# Fitting a minibinder to a bacterial VOC domain

A phenylalanine on a strand of the target, a bacterial VOC domain-containing protein, offers its aromatic ring to a 67-residue helical minibinder. All that is said here about binding, structures and outcomes alike, comes from computed predictions rather than measurement.

Target sequence: MIKIKDIAFTGYPVTDLAKARHFYENILGLTAKVYSEEEACSTGDEKGWIEYELPSGTFAITNVAPDWKPSTSGPSIALEVADINSALQDLKKNDVPIALEPFESPVCFFAVILDPDKNSVILHQRKTTHPDYTD

Starting binder: SNPLLDEMQRYADSVEDPEMRRFLQRFVERLRQHWRAAGRDNSPEMNDLLRQLFRIAIEVWPADYNR

Modelled complex:
Amino acid sequence: MIKIKDIAFTGYPVTDLAKARHFYENILGLTAKVYSEEEACSTGDEKGWIEYELPSGTFAITNVAPDWKPSTSGPSIALEVADINSALQDLKKNDVPIALEPFESPVCFFAVILDPDKNSVILHQRKTTHPDYTD
Amino acid sequence: SNPLLDEMQRYADSVEDPEMRRFLQRFVERLRQHWRAAGRDNSPEMNDLLRQLFRIAIEVWPADYNR
């Protein structure tokens, strides 16, 4: 019997690594894992594999695989935020295109933004983690 | 008019679960507002975005409500 332990990582293909790093690191606030001094000095303006560690797993971006291209029909990552309206205000200050303004479902609020390669990033806020909700 | 949005509307209207149907109908209206604000752009790029957003809405809908 195969025993799956967790999700080790998932990733998005990008083209301009420097632009993508600015989006995920400076705009979204993710912290890149640096594997070596050479990688840190490279800044990722040509080729690279960048990992962002989150409490529940690793999200990566890469342009090292030339046949792996951004797609609107592939998987989507959903990133949990504490306050989706505050997140959208910050994104608008940074001129990030908003593909979908916050929309309510029975269990969450969600919005969609696009990275520099038009990869969709879902911003998600669970209602059950809202301060006003109790179990 | 946008034939893709009309197709999405027909899909939403056909959903048996009343809560999911209402959610998707509200969502298609949001997509129509976005399309109108973008100048009623029927380009392949806009339609790709509309498909992507509609798929995301279906994925976000909690599976427990589809029983």

That ring is the target's Phe103, and the binder's helix 2 meets it with Phe23, Arg26, Phe27 and Arg30. Helix 3 lays Leu53, Ile56 and Val60 against a patch that includes the target's Phe110, Val112 and Ile122. Below, residues numbered 72 or higher are the target's, and the rest are the binder's. Each round makes substitutions in the best design so far, called the reference.

## Round 1: R26Y/F27W

With R26Y/F27W, computed binding goes down sharply. In the reference, Arg26 rests on the target's Phe103 and hydrogen-bonds to the Glu104 backbone, while Phe27 nestles against Leu100, Phe103 and Phe110. The variant cannot be placed reliably. Tyrosine may miss the backbone bond and tryptophan may crowd the site, but the effects cannot be separated.

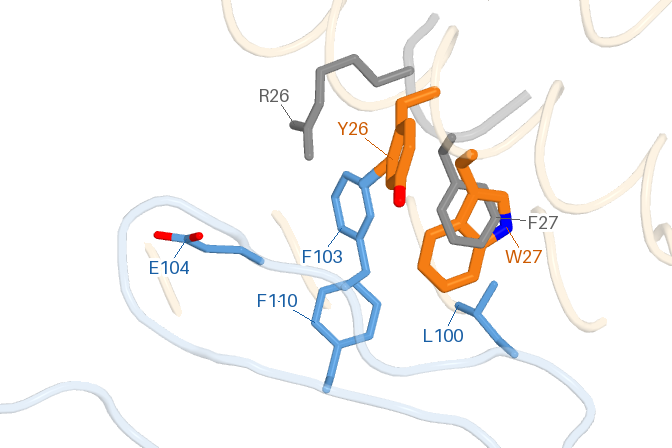
R26Y/F27W near the target's Leu100, Phe103, Glu104 and Phe110, with old side chains gray, new ones orange and target residues blue. Here and below, any dashes link polar atoms that lie close in one sampled model; the text follows the consensus of the predictions, so the two can differ.

## Round 2: E59A/V60I

E59A/V60I ranks worse than the reference. Position 59 makes no lasting contact before or after, and Ile60 meets the target's Phe110 as valine does. Elsewhere, Gln52 gains a hydrogen bond to Ser76 but leaves Ser120, and Arg26 and Arg55 lose their bonds to the target backbone. The larger isoleucine may shift the binder slightly.

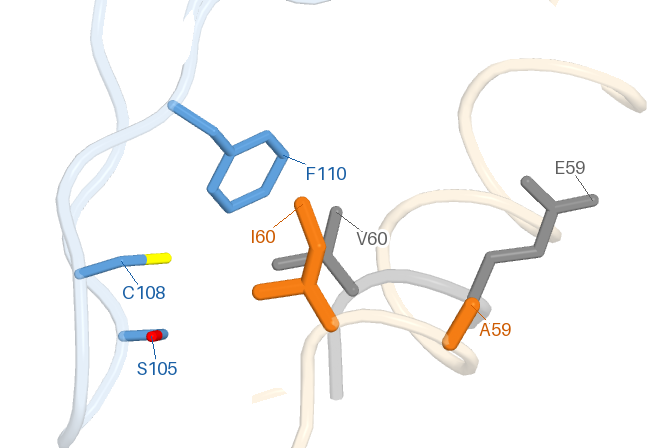
E59A/V60I with the target's Ser105, Cys108 and Phe110.

## Round 3: R26Y/R30V

The R26Y/R30V variant is expected to be a much weaker binder. Both original arginines lie against the target's Phe103 and hydrogen-bond to its neighbors' backbone, Arg26 at Glu104 and Arg30 at Glu101. Arginine suits this strand edge because it combines a long nonpolar stem with a hydrogen-donating tip. Without the pair, no dependable pose emerges.

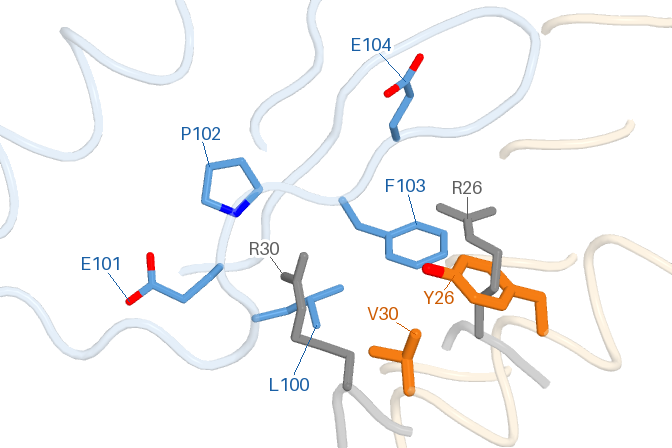
R26Y/R30V beside the target's Glu101, Phe103 and Glu104.

## Round 4: R30I/W61I

R30I/W61I is far inferior by the score. Ile30 still touches the target's Phe103 but cannot bond to the Glu101 backbone, and Ile61 only grazes Pro106, where tryptophan sits firmly. Phe23 and Gln52 find new contacts, while Leu53 leaves Ala99 and Arg55 loses its bond to Thr72. Either shortened side chain could be responsible.

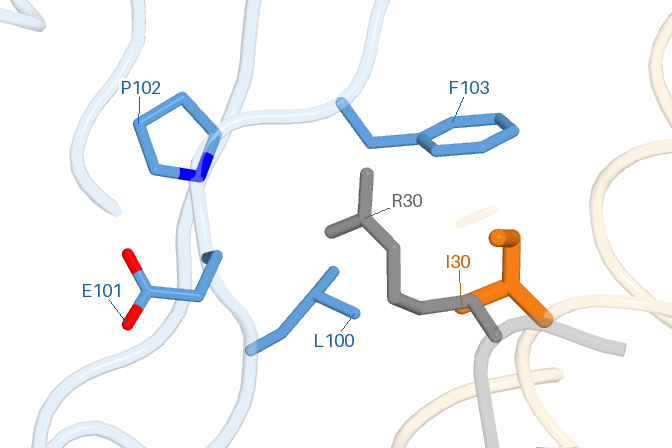
R30I with the target's Leu100, Glu101, Pro102 and Phe103.

## Round 5: H34F/A57V

Computed binding falls steeply with H34F/A57V. His34 only brushes the target's Ala99, as Ala57 does Phe110. Larger nonpolar side chains could in principle fill such gaps, yet this variant has no trustworthy placement. A light contact does not necessarily mean spare room.

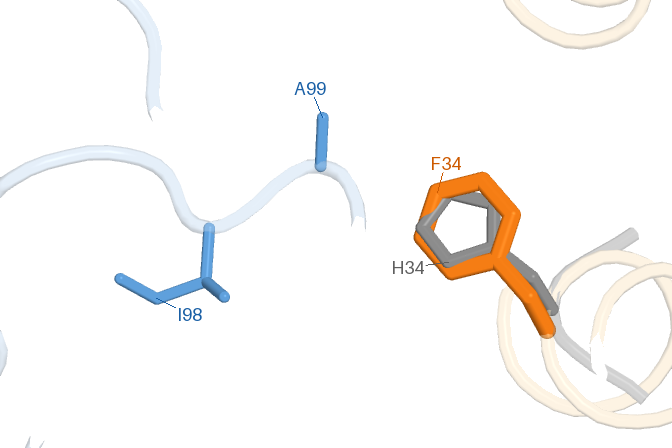
H34F next to the target's Ile98 and Ala99.

## Round 6: L53W/R55T

L53W/R55T ranks much worse. Leu53 normally fits against the target's Ala99 and Val112, while Arg55 lies along Ser73 and bonds to the Thr72 backbone. The variant's pose is uncertain. Tryptophan is plausibly too bulky for the first site and threonine too short for the second.

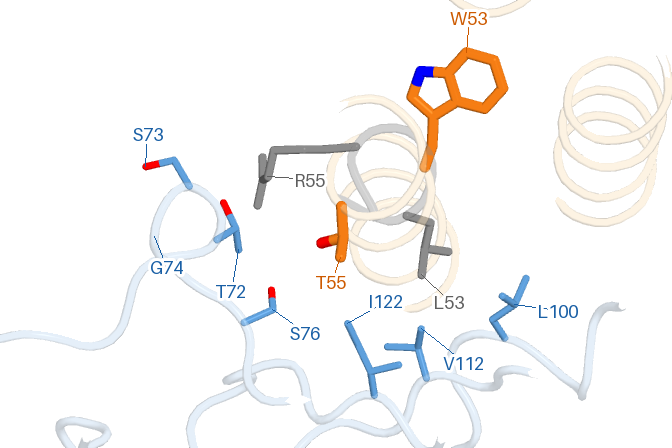
L53W/R55T laid onto the earlier design's pose, with the target's Thr72, Ser73, Leu100 and Val112.

## Round 7: A57L/Y65F

A57L/Y65F gives a design predicted to bind far more weakly. Ala57 and Tyr65 make only glancing contacts, with the target's Phe110 and Val107 respectively, and the variant finds no convincing pose. As in round 5, position 57 grows, which suggests it needs to stay small, although neither round changes it alone.

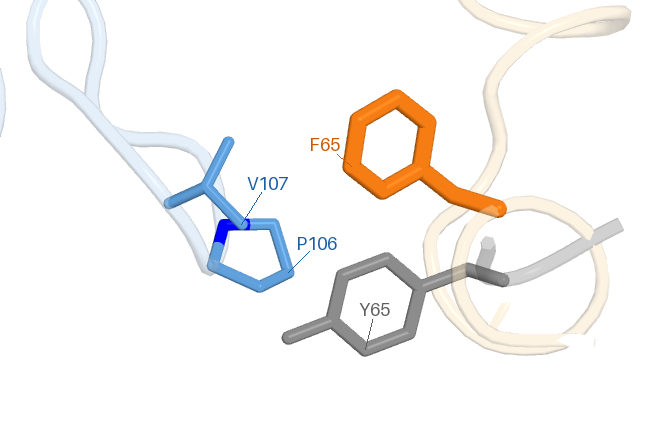
Y65F by the target's Pro106 and Val107.

## Round 8: R26Q/Y65F

R26Q/Y65F is inferior by the score. Gln26 barely reaches the target's Phe103 and lacks arginine's bond to the Glu104 backbone, while Phe65 loses tyrosine's faint contact with Val107. Because this variant keeps a pose despite Y65F, Leu57 becomes the likelier cause of the disruption in round 7.

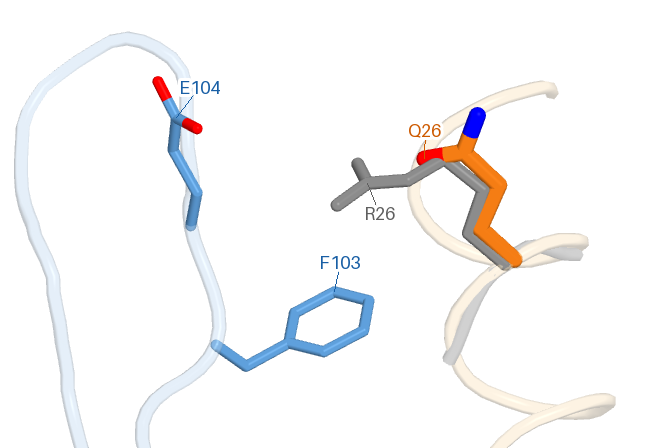
R26Q with the target's Phe103 and Glu104.

## Round 9: F27L

F27L leaves computed binding about the same. Leucine keeps the contacts with the target's Leu100 and Phe103 but falls short of Phe110, and Gln52 slips off Ser120. Position 27 apparently tolerates a smaller hydrophobic side chain. With no gain, the reference keeps Phe27.

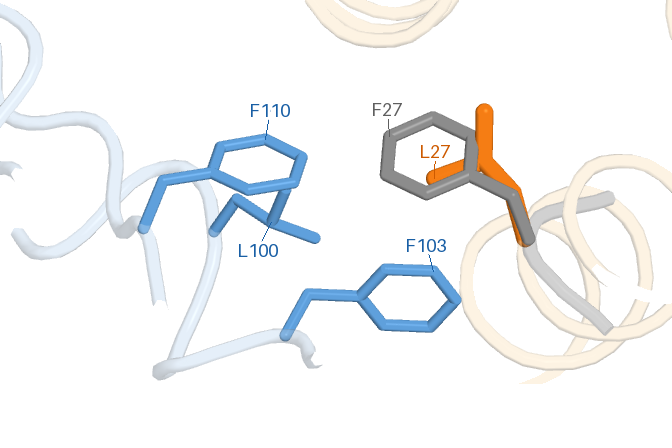
F27L among the target's Leu100, Phe103 and Phe110.

## Round 10: F23K

F23K makes for a much weaker binder in the prediction. Phe23 spans the target's Phe103, Ser105 and Phe110, and with lysine there the binder cannot be positioned with confidence. This single substitution probably costs so much because it trades a flat ring for a flexible, charged chain on an aromatic surface.

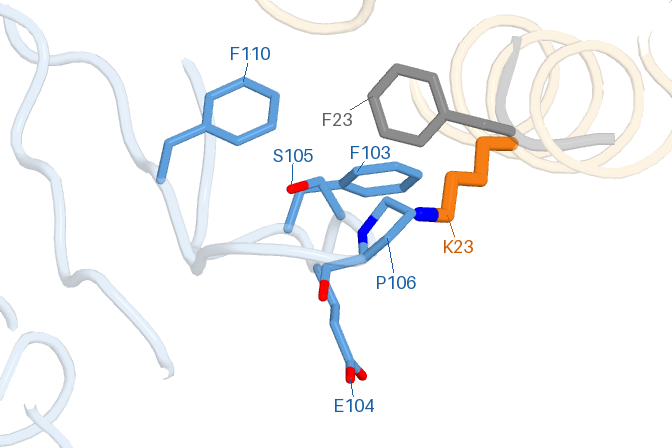
F23K laid onto the earlier design's pose, near the target's Phe103, Ser105 and Phe110.

## Round 11: H34Q

With H34Q, computed binding goes up. Where histidine only skims the target's Ala99, glutamine hydrogen-bonds to its backbone. A flexible amide seems well suited to this polar spot, and the phenylalanine of round 5 could not make such a bond. H34Q is carried forward into the new reference.

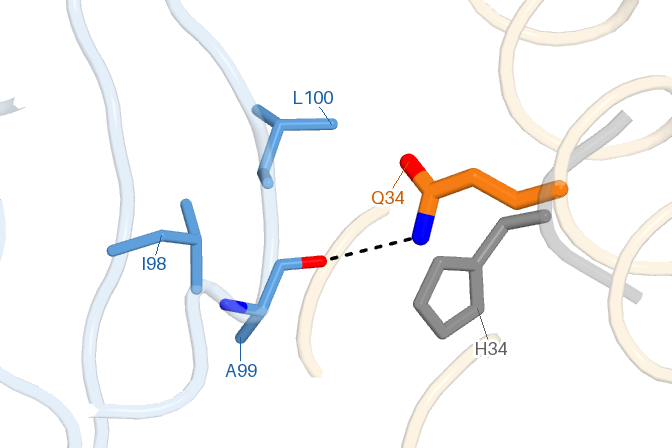
H34Q beside the target's Ile98, Ala99 and Leu100.

## Round 12: P62H/Y65M

P62H/Y65M is superior by the score. In the current reference Pro62 has no lasting target contact, and neither does its replacement. Met65 settles against the target's Val107, which tyrosine only grazes, and Asp64 now meets His124. Methionine's flexibility may improve the fit, or removing proline may let the helix end adjust. Both substitutions join the reference.

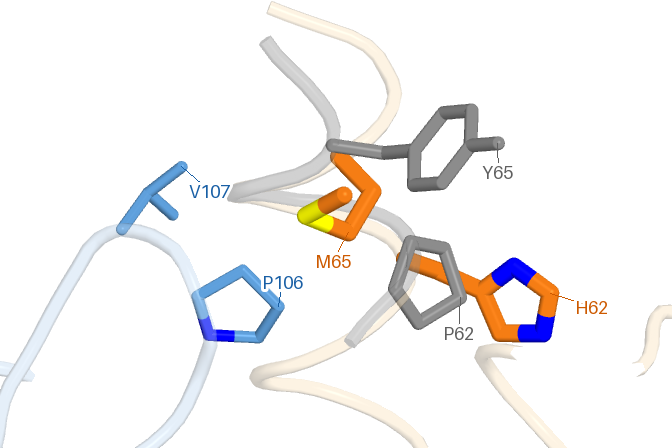
P62H/Y65M near the target's Pro106 and Val107.

## Round 13: F23L/F27L

Computed binding goes down with F23L/F27L. Both leucines keep contact with the target's Phe103, but neither reaches Phe110. Ile56 also leaves Phe110 as Ala57 moves onto it, and Gln52 loses a bond to the Lys118 backbone. Since F27L alone is neutral in an earlier reference, the cost probably comes from Leu23 or from losing both rings together.

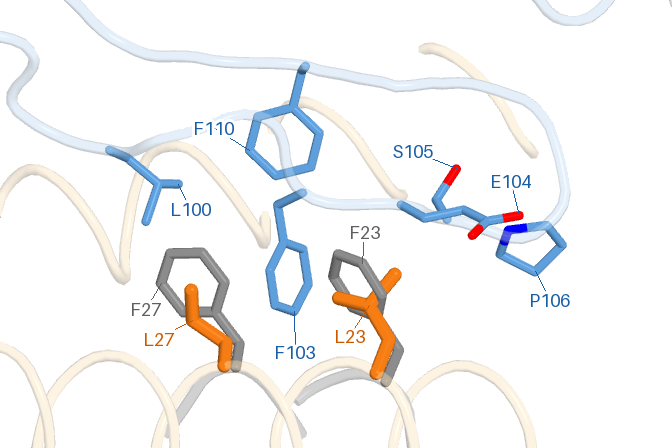
F23L/F27L with the target's Leu100, Phe103, Ser105 and Phe110.

## Round 14: D48L

D48L ranks far worse. Aspartate and leucine alike barely reach the target's Thr72, and the only other change is a new hydrogen bond from Glu59 to Ser76. The contacts do not explain this large drop.

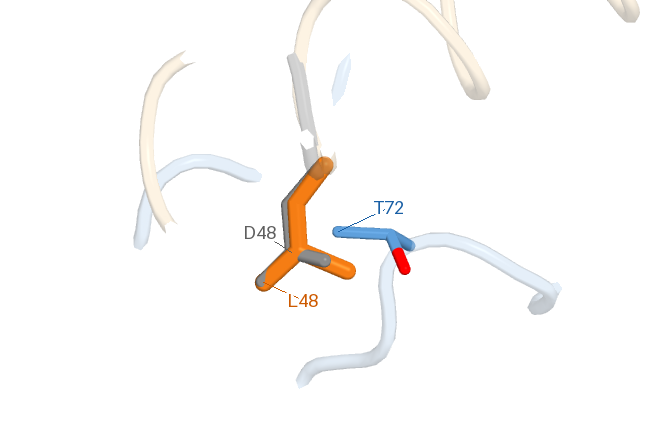
D48L near the target's Thr72.

## Round 15: L53M/I56L

The L53M/I56L design is expected to be a weaker binder. Met53 preserves leucine's contacts with the target's Ala99 and Val112. Leu56 holds Val112 and Ile122 but loses Phe110, while Gln52 gives up its Lys118 bond and Glu59 gains one to Ser76. Isoleucine and leucine are isomers, so side-chain shape may matter here, though Met53 could contribute.

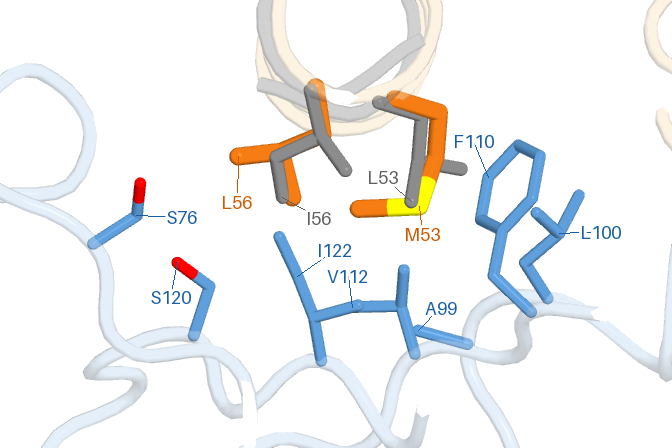
L53M/I56L against the target's Ala99, Phe110, Val112 and Ile122.

## Round 16: F23T/D48L

F23T/D48L is far inferior by the score. Thr23 retains the target's Phe103 but loses Ser105 and Phe110, Leu48 again only brushes Thr72, and Gln52 trades its Lys118 bond for one to Ser120. D48L alone causes a large drop, so the cost of threonine cannot be judged.

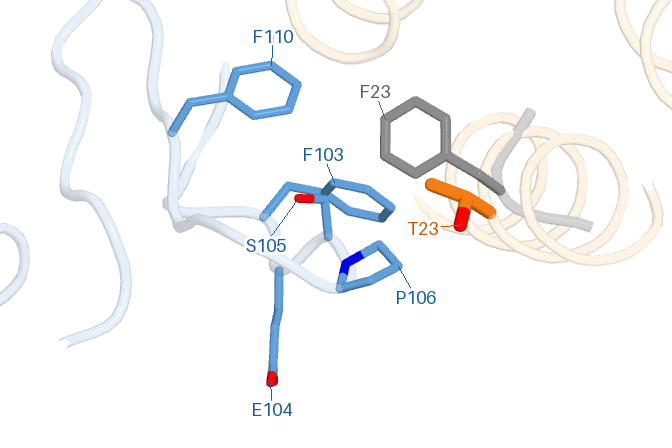
F23T with the target's Phe103, Ser105 and Phe110.

## Round 17: L53N/I56W

With L53N/I56W, computed binding goes down heavily. Asn53 bonds to the target's Ala99 backbone and touches Leu100 but leaves Val112. Trp56 spreads across Thr72, Ala99, Leu100, Val112 and Ser120, abandoning Phe110 and Ile122. Phe27 loses Phe110, and Gln34 and Gln52 lose their backbone bonds. The new contacts appear to displace better-fitting ones.

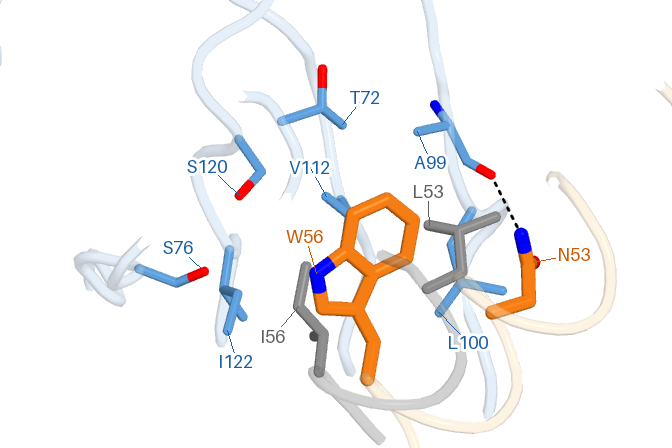
L53N/I56W among the target's Thr72, Ala99, Leu100, Val112 and Ile122.

## The resulting design

The best design is that of round 12, carrying H34Q/P62H/Y65M. It ranks far better than the start, and its interface is predicted with confidence.

Final binder: SNPLLDEMQRYADSVEDPEMRRFLQRFVERLRQQWRAAGRDNSPEMNDLLRQLFRIAIEVWHADMNR

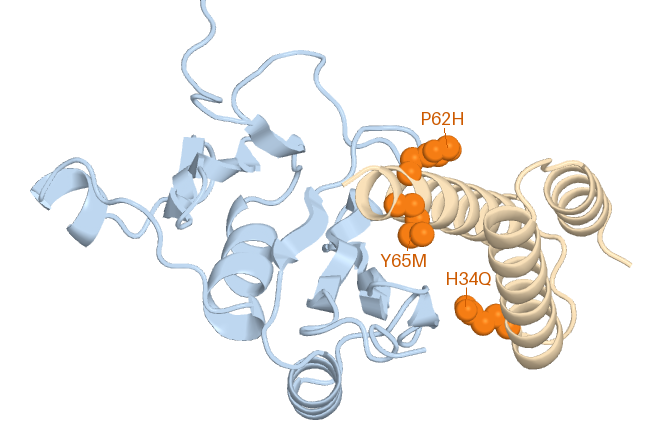
The final complex, with the target pale blue, the binder pale orange and side chains that differ from the start as orange spheres.

## What this target wants

The predictions favor a close-fitting hydrophobic center. On the binder, Phe23 covers the target's Phe103 and Phe110, supported by phenylalanine or leucine at 27. Leu53, Ile56 and Val60 supply medium-sized aliphatic side chains for the patch formed by Ala99, Phe110, Val112 and Ile122.

Around that center, they favor long polar side chains that reach the target's backbone: Arg26 to Glu104, Arg30 to Glu101 and Pro102, Gln34 to Ala99, Gln52 to Lys118, and Arg55 to Thr72 and Gly74. At the end of helix 3, Trp61 rests on Pro106, Asp64 bonds to His124, and Met65, introduced together with His62, covers Val107.

The predictions argue against lysine at 23, leucine at 48 and replacing both phenylalanines with leucine. On the less certain evidence of paired substitutions, they also discourage removing the interface arginines or adding bulk at 53, 56 and 57.